Minibinder variants against ribosomal protein bS18 acetyltransferase

The target was [Ribosomal protein bS18]-alanine N-acetyltransferase.

Target sequence: MTLDDVPAVNALEQKLFPVDAWPLQMFFDELSQPETRRYLVAESSDGIVGYAGLMCIEPIADVQTIAVVPEYEGQGIGSTLLTGLIEEARRRRAADVLLEVRADNPRAQQLYVRFGFEQIHIRPRYYRDGVDALIMRLQLAANPEEGPQP

Starting binder sequence: NNMFQGSIEGYLAYVRYAYGFIKGMLDKIIENYPEIKPELLEKIKELFKEFKKLKEELEKKFDDEKLIEFIELNFELFRLLNQYFLKVEEEQQ

The predicted pose of the binder on its target:
């Protein structure tokens, strides 16, 4: 994701997340922090069709956002974006990748479960419409063989 | 029960960074835009008190369950702060 991508990404953000959309300035602020952020776009012949962003402070990486235009769902774009974020988290030596997802979004939850994310917590009736929020975690540094074995 | 397998020092670095980021967003609202959504701002301030307490408790004695609570409040505060700043942008158009 570049600065030139931000207006198109923000237009999608407003359509895809009418309750929880990010302000335009947030995308610019995130891109100004490359030491802790990584943002991706997915493009087709029709333009930007998905985007994702990661914040990483070792040993935790947070999926800040991930979105695919509904007309392009089921083509592996969400999997490709999430793979790119996880690879970045590994490169930055994260032990855990965290995210938050609506309980009424089964498509996103299924994607995360296929990647090995597990629910670690639930916030009952977190959203204004009474929907629960799920906190999910992927463990990356589960290997105890770093250095001498105990 | 070892739910988090990274170093405690690393998790505390994350906690301090996340706290500082949320605090910076909140301070910006208080200094520049406190009147846009005052009821939302009061909710954010209440949650931030809990967030600050969790940070301080984690710094005194690291605890996996408290780290989970901190992570949850971080996500909630980030979302509410974004909602506030979105309203700021709308009022400036």
């Amino acid at each position: 994701m570049t600065l030139d991508d931000v207006p198109a990404v923000n237009a999608l953000e407003q359509k895809l997340f009418p309750v929880d959309a990010w302000p335009l300035q947030m995308f610019f602020d995130e891109l100004s922090q490359p030491e802790t952020r990584r943002y991706l776009v997915a493009e087709s012949s029709d333009g930007i069709v998905g985007y994702a962003g990661l914040m990483c402070i070792e040993p935790i990486a947070d999926v800040q956002t991930i979105a695919v235009v509904p007309e392009y769902e089921g083509q592996g774009i969400g999997s490709t974006l999430l793979t790119g974020l996880i690879e970045e988290a590994r490169r930055r030596r994260a032990a855990d990748v965290l995210l938050e997802v609506r309980a009424d979004n089964p498509r996103a939850q299924q994607l995360y479960v296929r990647f090995g994310f597990e629910q670690i917590h639930i916030r009952p009736r977190y959203y204004r419409d009474g929907v629960d929020a799920l906190i999910m975690r992927l463990q990356l540094a589960a290997n105890p063989e770093e250095g001498p074995q105990p | 029960n070892n739910m988090f397998q990274g170093s405690i020092e690393g998790y505390l670095a994350y906690v301090r960074y996340a706290y500082g980021f949320i605090k910076g967003m909140l301070d910006k609202i208080i200094e520049n835009y406190p009147e846009i959504k005052p009821e939302l701002l009061e909710k954010i301030k209440e949650l931030f008190k809990e967030f600050k307490k969790l940070k301080e408790e984690l710094e005194k004695k690291f605890d996996d369950e408290k780290l989970i609570e901190f992570i949850e409040l971080n996500f909630e505060l980030f979302r509410l702060l974004n909602q506030y700043f979105l309203k700021v942008e709308e009022e400036q158009q």

All structures and binding outcomes below were predicted by computation, and none was measured in an experiment.

Mutant 1. With M3W and R79I, the binder was predicted to bind worse than the starting design, which remained the reference. In the binder's N-terminal loop, Trp3 kept the backbone hydrogen bond to target Arg137 and added packing against that residue and Ile120. On helix 3, Arg79 had formed salt bridges with target Asp20 and Glu100, whereas Ile79 retained only the packing against target Tyr126 and Tyr127. Losing a positive charge beside two carboxylates probably outweighed the added loop contact.

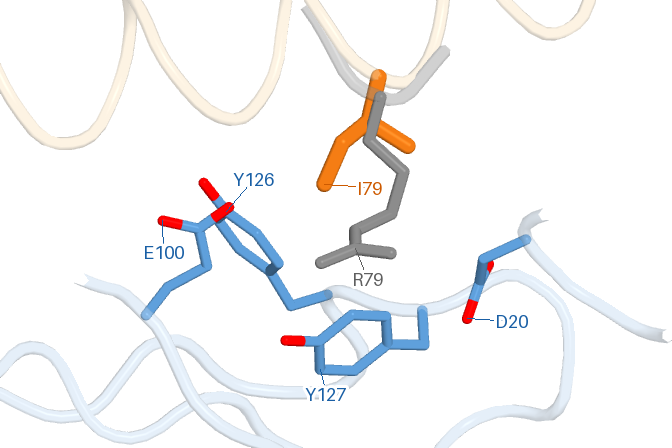
R79I, with the old side chain in gray, the new one in orange, and target Asp20, Glu100, Tyr126 and Tyr127 in blue. Each close-up shows one of several predicted models, with close polar atoms joined by dashes; only those that persist from model to model count as bonds in the text.

Mutant 2. F4W and F21R raised predicted affinity sharply. Both phenylalanines had only grazed the target. In the loop, the larger Trp4 lay against target Asp96, Leu98, Ile120 and Arg137. On helix 1, Arg21 formed a salt bridge with target Glu30, hydrogen-bonded to Gln64 and rested on Met55. This largely polar patch seemed to suit arginine despite the like charge of target Arg37 nearby. Either change could have supplied most of the gain, and both were carried forward in the new reference.

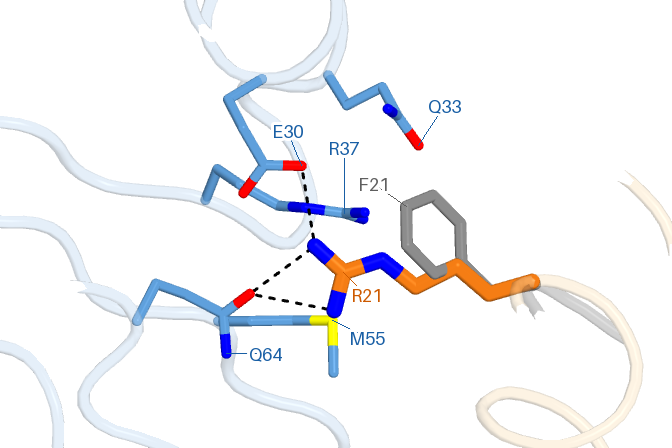
F21R among target Glu30, Gln33, Arg37, Met55 and Gln64.

Mutant 3. E72A and E76Q, both on helix 3, left predicted binding about the same. Ala72 gave up the glutamate's hydrogen bond to target His121 and its salt bridge with Arg123, but still touched Arg123 and Ile135. Gln76 replaced a second salt bridge to target Arg123 with a hydrogen bond. These charge pairs apparently contributed little net binding, as is common when water competes for them. The reference was kept.

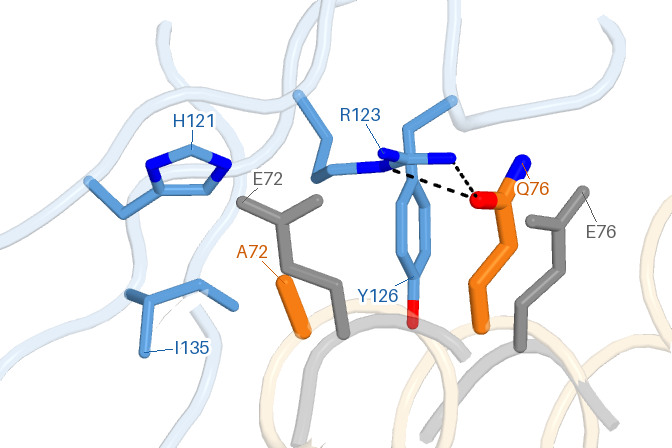
E72A and E76Q beside target His121, Arg123, Tyr126 and Ile135.

Mutant 4. G10E with R79L was expected to hurt badly, and neither was retained. The mutant could not be placed reliably on the target, so its contacts were unknown. In the reference, Gly10 on helix 1 lay just within reach of target Glu58 and Pro59, where a glutamate might bring both crowding and charge repulsion. Leu79 could not have preserved the arginine's salt bridge with target Asp20. The two effects could not be separated.

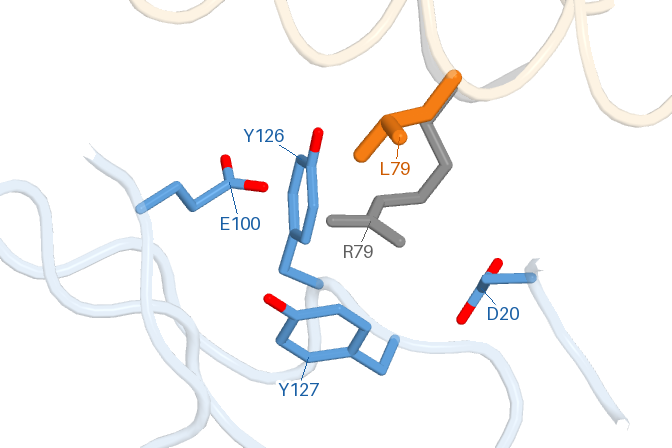
R79L laid onto the reference pose, with target Asp20, Glu100, Tyr126 and Tyr127.

Mutant 5. N2R and F75Y gave stronger predicted binding, and this mutant became the reference. Loop position 2 had no lasting target contact before or after. On helix 3, Tyr75 kept the ring's packing against target Leu99, Glu100 and Ile135, gave up contacts with Leu98 and Tyr126, and gained a hydrogen bond to Asp62. Binder Tyr14 lost its own bond to that aspartate, while binder Ile68 and Glu72 settled against target Ile122. A hydroxyl able to reach a carboxylate was the likelier source of the gain, although F75Y was not tested alone.

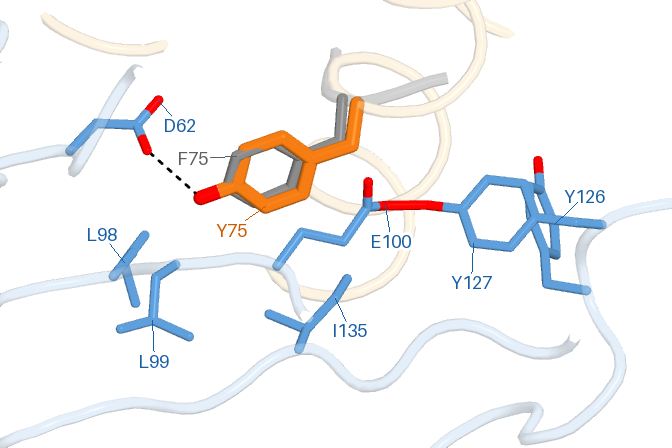
F75Y with target Asp62, Leu98, Leu99, Glu100, Tyr126, Tyr127 and Ile135.

Mutant 6. The reversal Y75F, combined with F78W, lowered predicted affinity. Phe75 lost the hydrogen bond to target Asp62, which paired with binder Tyr14 again. One turn along helix 3, Trp78 met the same target residues as Phe78, Trp22 and Met26, so its extra bulk found no new partner. The result fitted a preference for tyrosine at position 75, though the tryptophan might also have carried a cost. The reference stood.

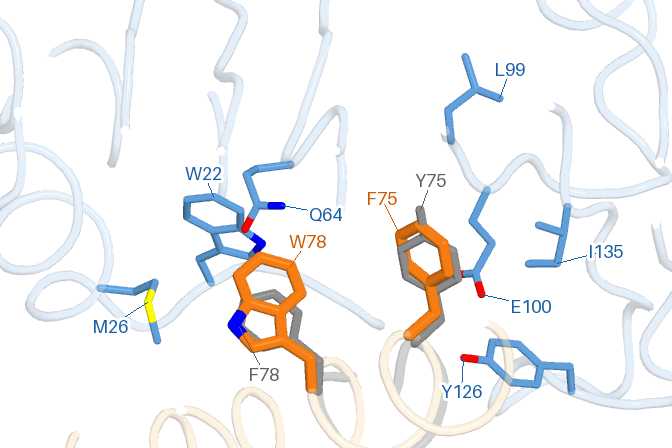
Y75F and F78W with target Trp22, Met26, Gln64, Leu99, Glu100, Tyr126 and Ile135.

Mutant 7. The binder carrying Q5H and L86Y was predicted to bind far worse and was set aside. In the loop, Gln5 had only brushed target Gln139, whereas His5 hydrogen-bonded to it and touched target Ala142. On helix 3, Tyr86 sat against target Pro23 as the leucine had. Farther back along that helix, binder Ile68 and Glu72 left target Ile122, and binder Ile71 left target Ile135. These modest shifts did not explain so large a loss.

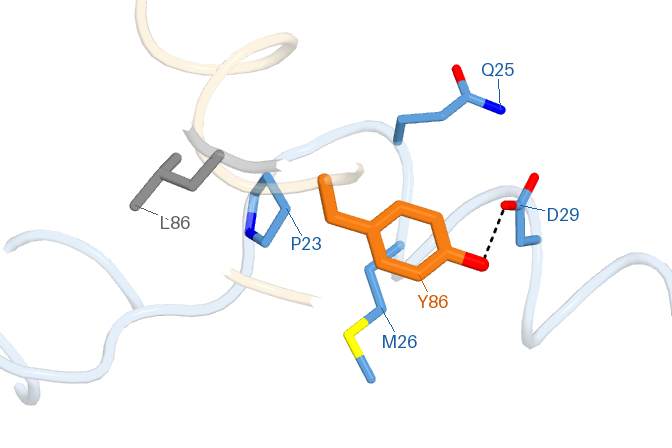
L86Y, with the old binder laid onto the new pose, beside target Pro23, Gln25, Met26 and Asp29.

Mutant 8. R21K and R79N made predicted binding much weaker, so both arginines stayed. Lys21 lost the salt bridge with target Glu30 and the hydrogen bond to Gln64, yet remained near the repelling Arg37. Asn79 made a hydrogen bond to target Glu100 in place of a salt bridge and no longer reached Asp20. Arginine's length and broad, charged guanidinium group plausibly mattered at one or both sites. At position 21, a positive charge alone did not preserve the contacts.

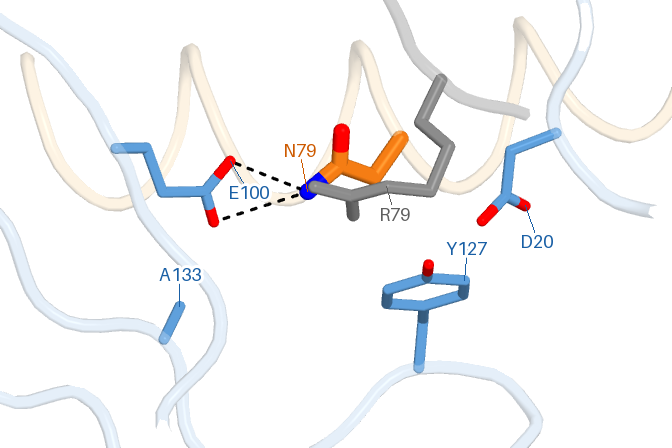
R79N near target Asp20, Glu100, Tyr127 and Ala133.

Mutant 9. With I71R and E89R on helix 3, predicted affinity fell steeply, and the pair was dropped. No dependable binding geometry emerged. Ile71 had rested on target Leu98 and Ile135, a hydrophobic surface poorly suited to a charged group. Glu89 had hydrogen-bonded to the backbone of target Leu24 and Gln25, presumably as an acceptor, a role that an arginine side chain cannot fill. Either change could have unsettled the interface.

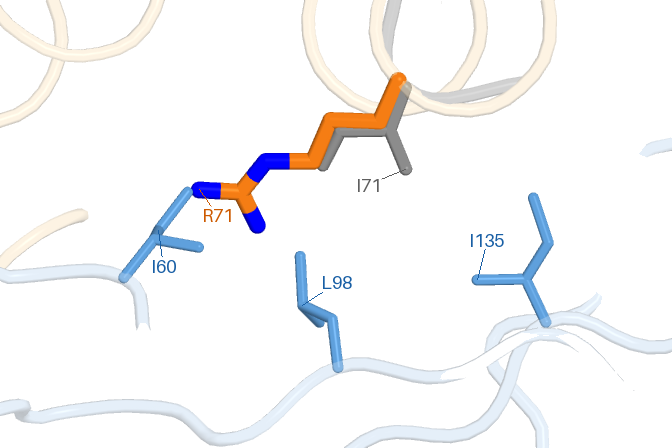
I71R laid onto the reference pose, with target Ile60, Leu98 and Ile135.

Mutant 10. N82R and L86K were expected neither to help nor to hurt, and the reference was unchanged. On helix 3, Arg82 traded the asparagine's contact with target Pro23 for packing against Trp22 and Met26, while binder Phe78 lost touch with that tryptophan. Lys86 still leaned on target Pro23, probably through the hydrocarbon part of its side chain. Packing appeared to have been redistributed without net benefit.

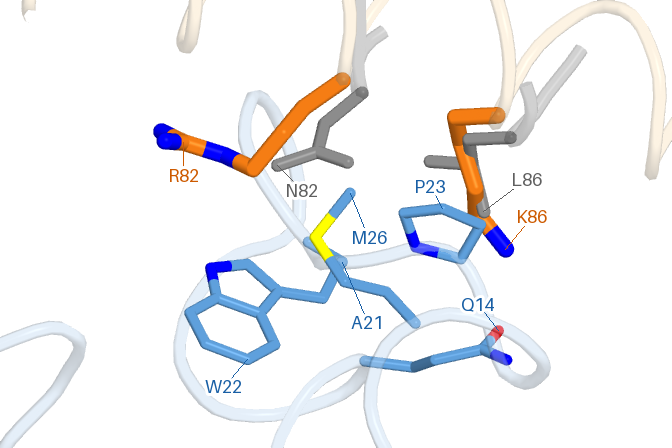
N82R and L86K with target Gln14, Ala21, Trp22, Pro23 and Met26.

Mutant 11. R21W together with E72L weakened predicted binding and was not carried forward. Trp21 lay against target Asp29 and Gln33, without the arginine's links to Glu30 and Gln64. Leu72 kept contact with target Ile135 but exchanged Ile122 for His121 and Arg123. The missing polar bonds at position 21 offered the simplest explanation, consistent with mutants 2 and 8, though Leu72 could have contributed.

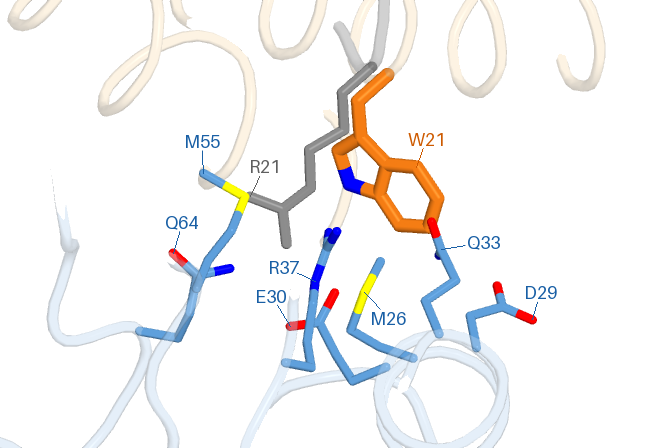
R21W among target Met26, Asp29, Glu30, Gln33, Arg37, Met55 and Gln64.

Mutant 12. G10L and R79K produced a binder predicted to bind much worse, leaving the reference in place. Its position on the target was too uncertain for contacts to be read. As in mutant 4, a larger residue replaced Gly10 next to target Glu58 and Pro59, this time without a charge, which suggested a shortage of room. However, both mutants also removed Arg79, and the shorter lysine might not have maintained the salt bridge with target Glu100.

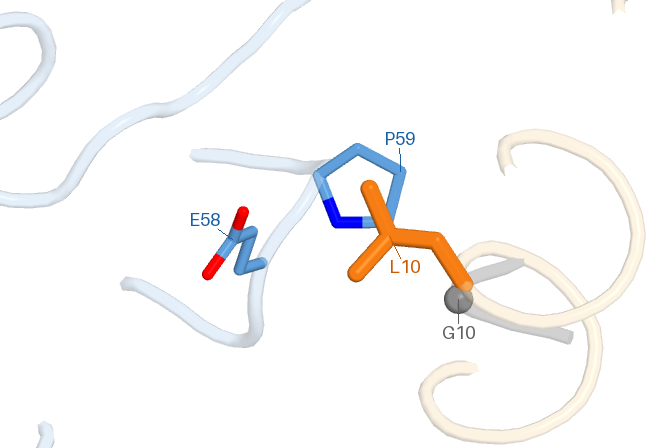
G10L laid onto the reference pose, next to target Glu58 and Pro59.

Mutant 13. L86F and E89V, near the end of helix 3, caused a large fall in predicted affinity and were discarded. Phe86 reached beyond target Pro23 to Gln25, Met26 and Asp29. Val89 had no stable partner, losing the glutamate's packing and its hydrogen bonds to the backbone of target Leu24 and Gln25. That loss was a plausible cause, in line with mutant 9. An aromatic residue at position 86 had also featured in mutant 7, so the ring remained suspect despite its added contacts.

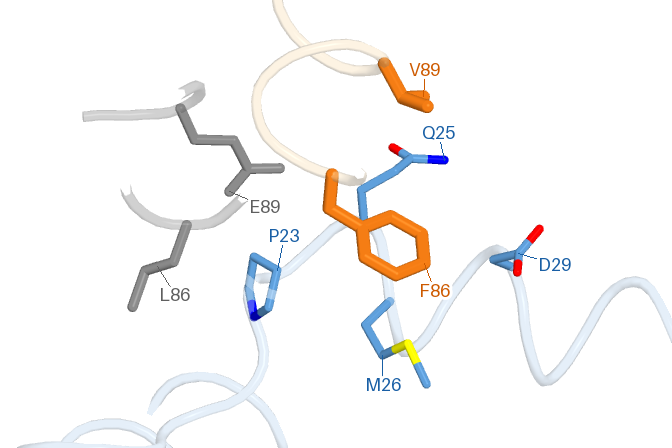
L86F and E89V, with the old binder laid onto the new pose, beside target Pro23, Gln25, Met26 and Asp29.

Mutant 14. Pairing E72A with L86K made no appreciable difference to predicted binding, and the reference was retained. Ala72 touched target Arg123 instead of Ile122 and Ile135, and Lys86 only skimmed the surface around target Pro23. Binder Glu76 gained a salt bridge with target Arg123, perhaps in compensation. Binder Ile68 also left target Ile122, suggesting that the loss of this contact did not by itself explain the weaker predictions for other mutants.

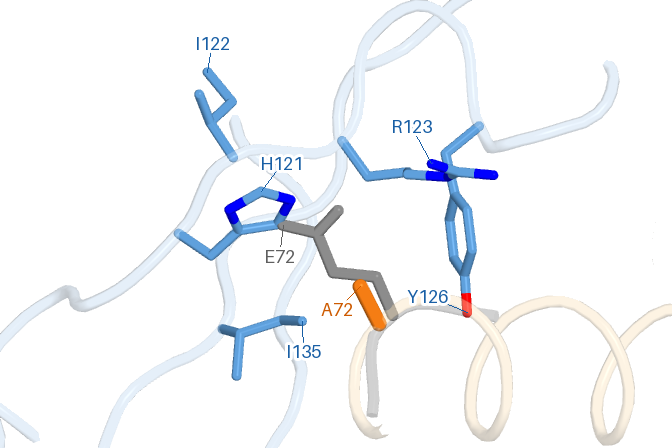
E72A beside target His121, Ile122, Arg123, Tyr126 and Ile135.

Mutant 15. Y14H plus E72L was expected to hurt, and neither change was kept. On helix 1, His14 preserved the tyrosine's contacts with target Ile57 and Ile60 and added a hydrogen bond to the Ile57 backbone, while binder Tyr17 lost its packing against target Met55. A smaller, more polar ring may have covered the two isoleucines less well. Leu72 again met target His121, Arg123 and Ile135, as in mutant 11, and might have been a liability in both.

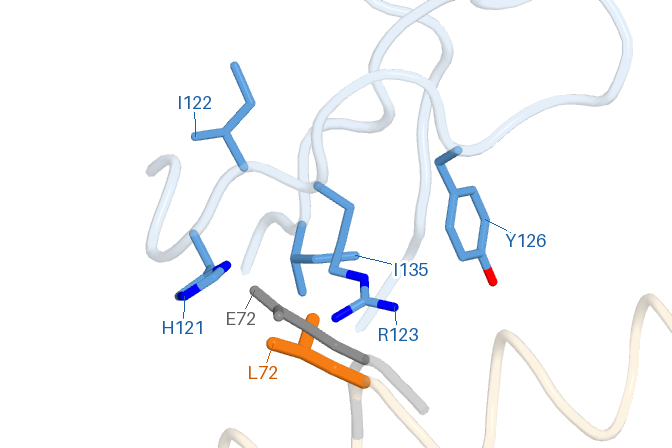
E72L with target His121, Ile122, Arg123, Tyr126 and Ile135.

Mutant 16. After L73V and E76F on helix 3, predicted binding was weaker, and the reference stayed. Neither position had held a steady target contact in the reference. Val73 still had none, while Phe76 lay against target Arg123. The contacts gave no clear cause. Valine's lower helix propensity, or the removal of a negative charge near that arginine, might have played a part.

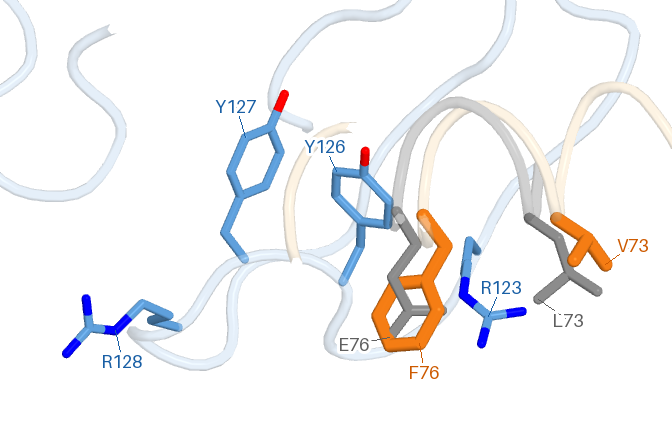
E76F and L73V with target Arg123, Tyr126, Tyr127 and Arg128.

The best design overall was mutant 5, which carried N2R, F4W, F21R and F75Y. It was predicted to bind far better than the starting design, with a confidently modelled interface.

Final binder sequence: NRMWQGSIEGYLAYVRYAYGRIKGMLDKIIENYPEIKPELLEKIKELFKEFKKLKEELEKKFDDEKLIEFIELNYELFRLLNQYFLKVEEEQQ

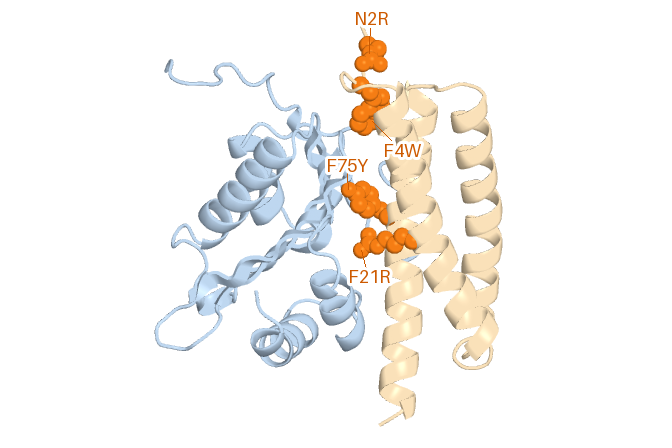
The whole final complex, with the target in pale blue, the binder in pale orange and the side chains that differ from the start as orange spheres.

Against this target, the predictions favored aromatic packing combined with well-placed polar groups, although paired changes left each single-residue preference an inference. In the binder's loop, they favored tryptophan at position 4, spanning target Leu98, Ile120 and Arg137. On helix 1, tyrosines at 11, 14 and 17 covered target Met55, Ile57, Pro59 and Ile60, and arginine at 21 linked target Glu30 and Gln64. On helix 3, the preferred set was hydrophobic Ile71 against target Leu98 and Ile135, Tyr75 bonded to target Asp62, Phe78 against target Trp22 and Met26, Arg79 near target Asp20 and Glu100, and Glu89 at the backbone of target Leu24 and Gln25.

Alanine at binder position 72, glutamine at 76, arginine at 82 and lysine at 86 were tolerated without predicted gain. The predictions went against every mutant that replaced Arg21, Arg79 or Glu89, enlarged Gly10, put a charge at 71, placed leucine at 72 or introduced an aromatic ring at 86, even when new contacts formed.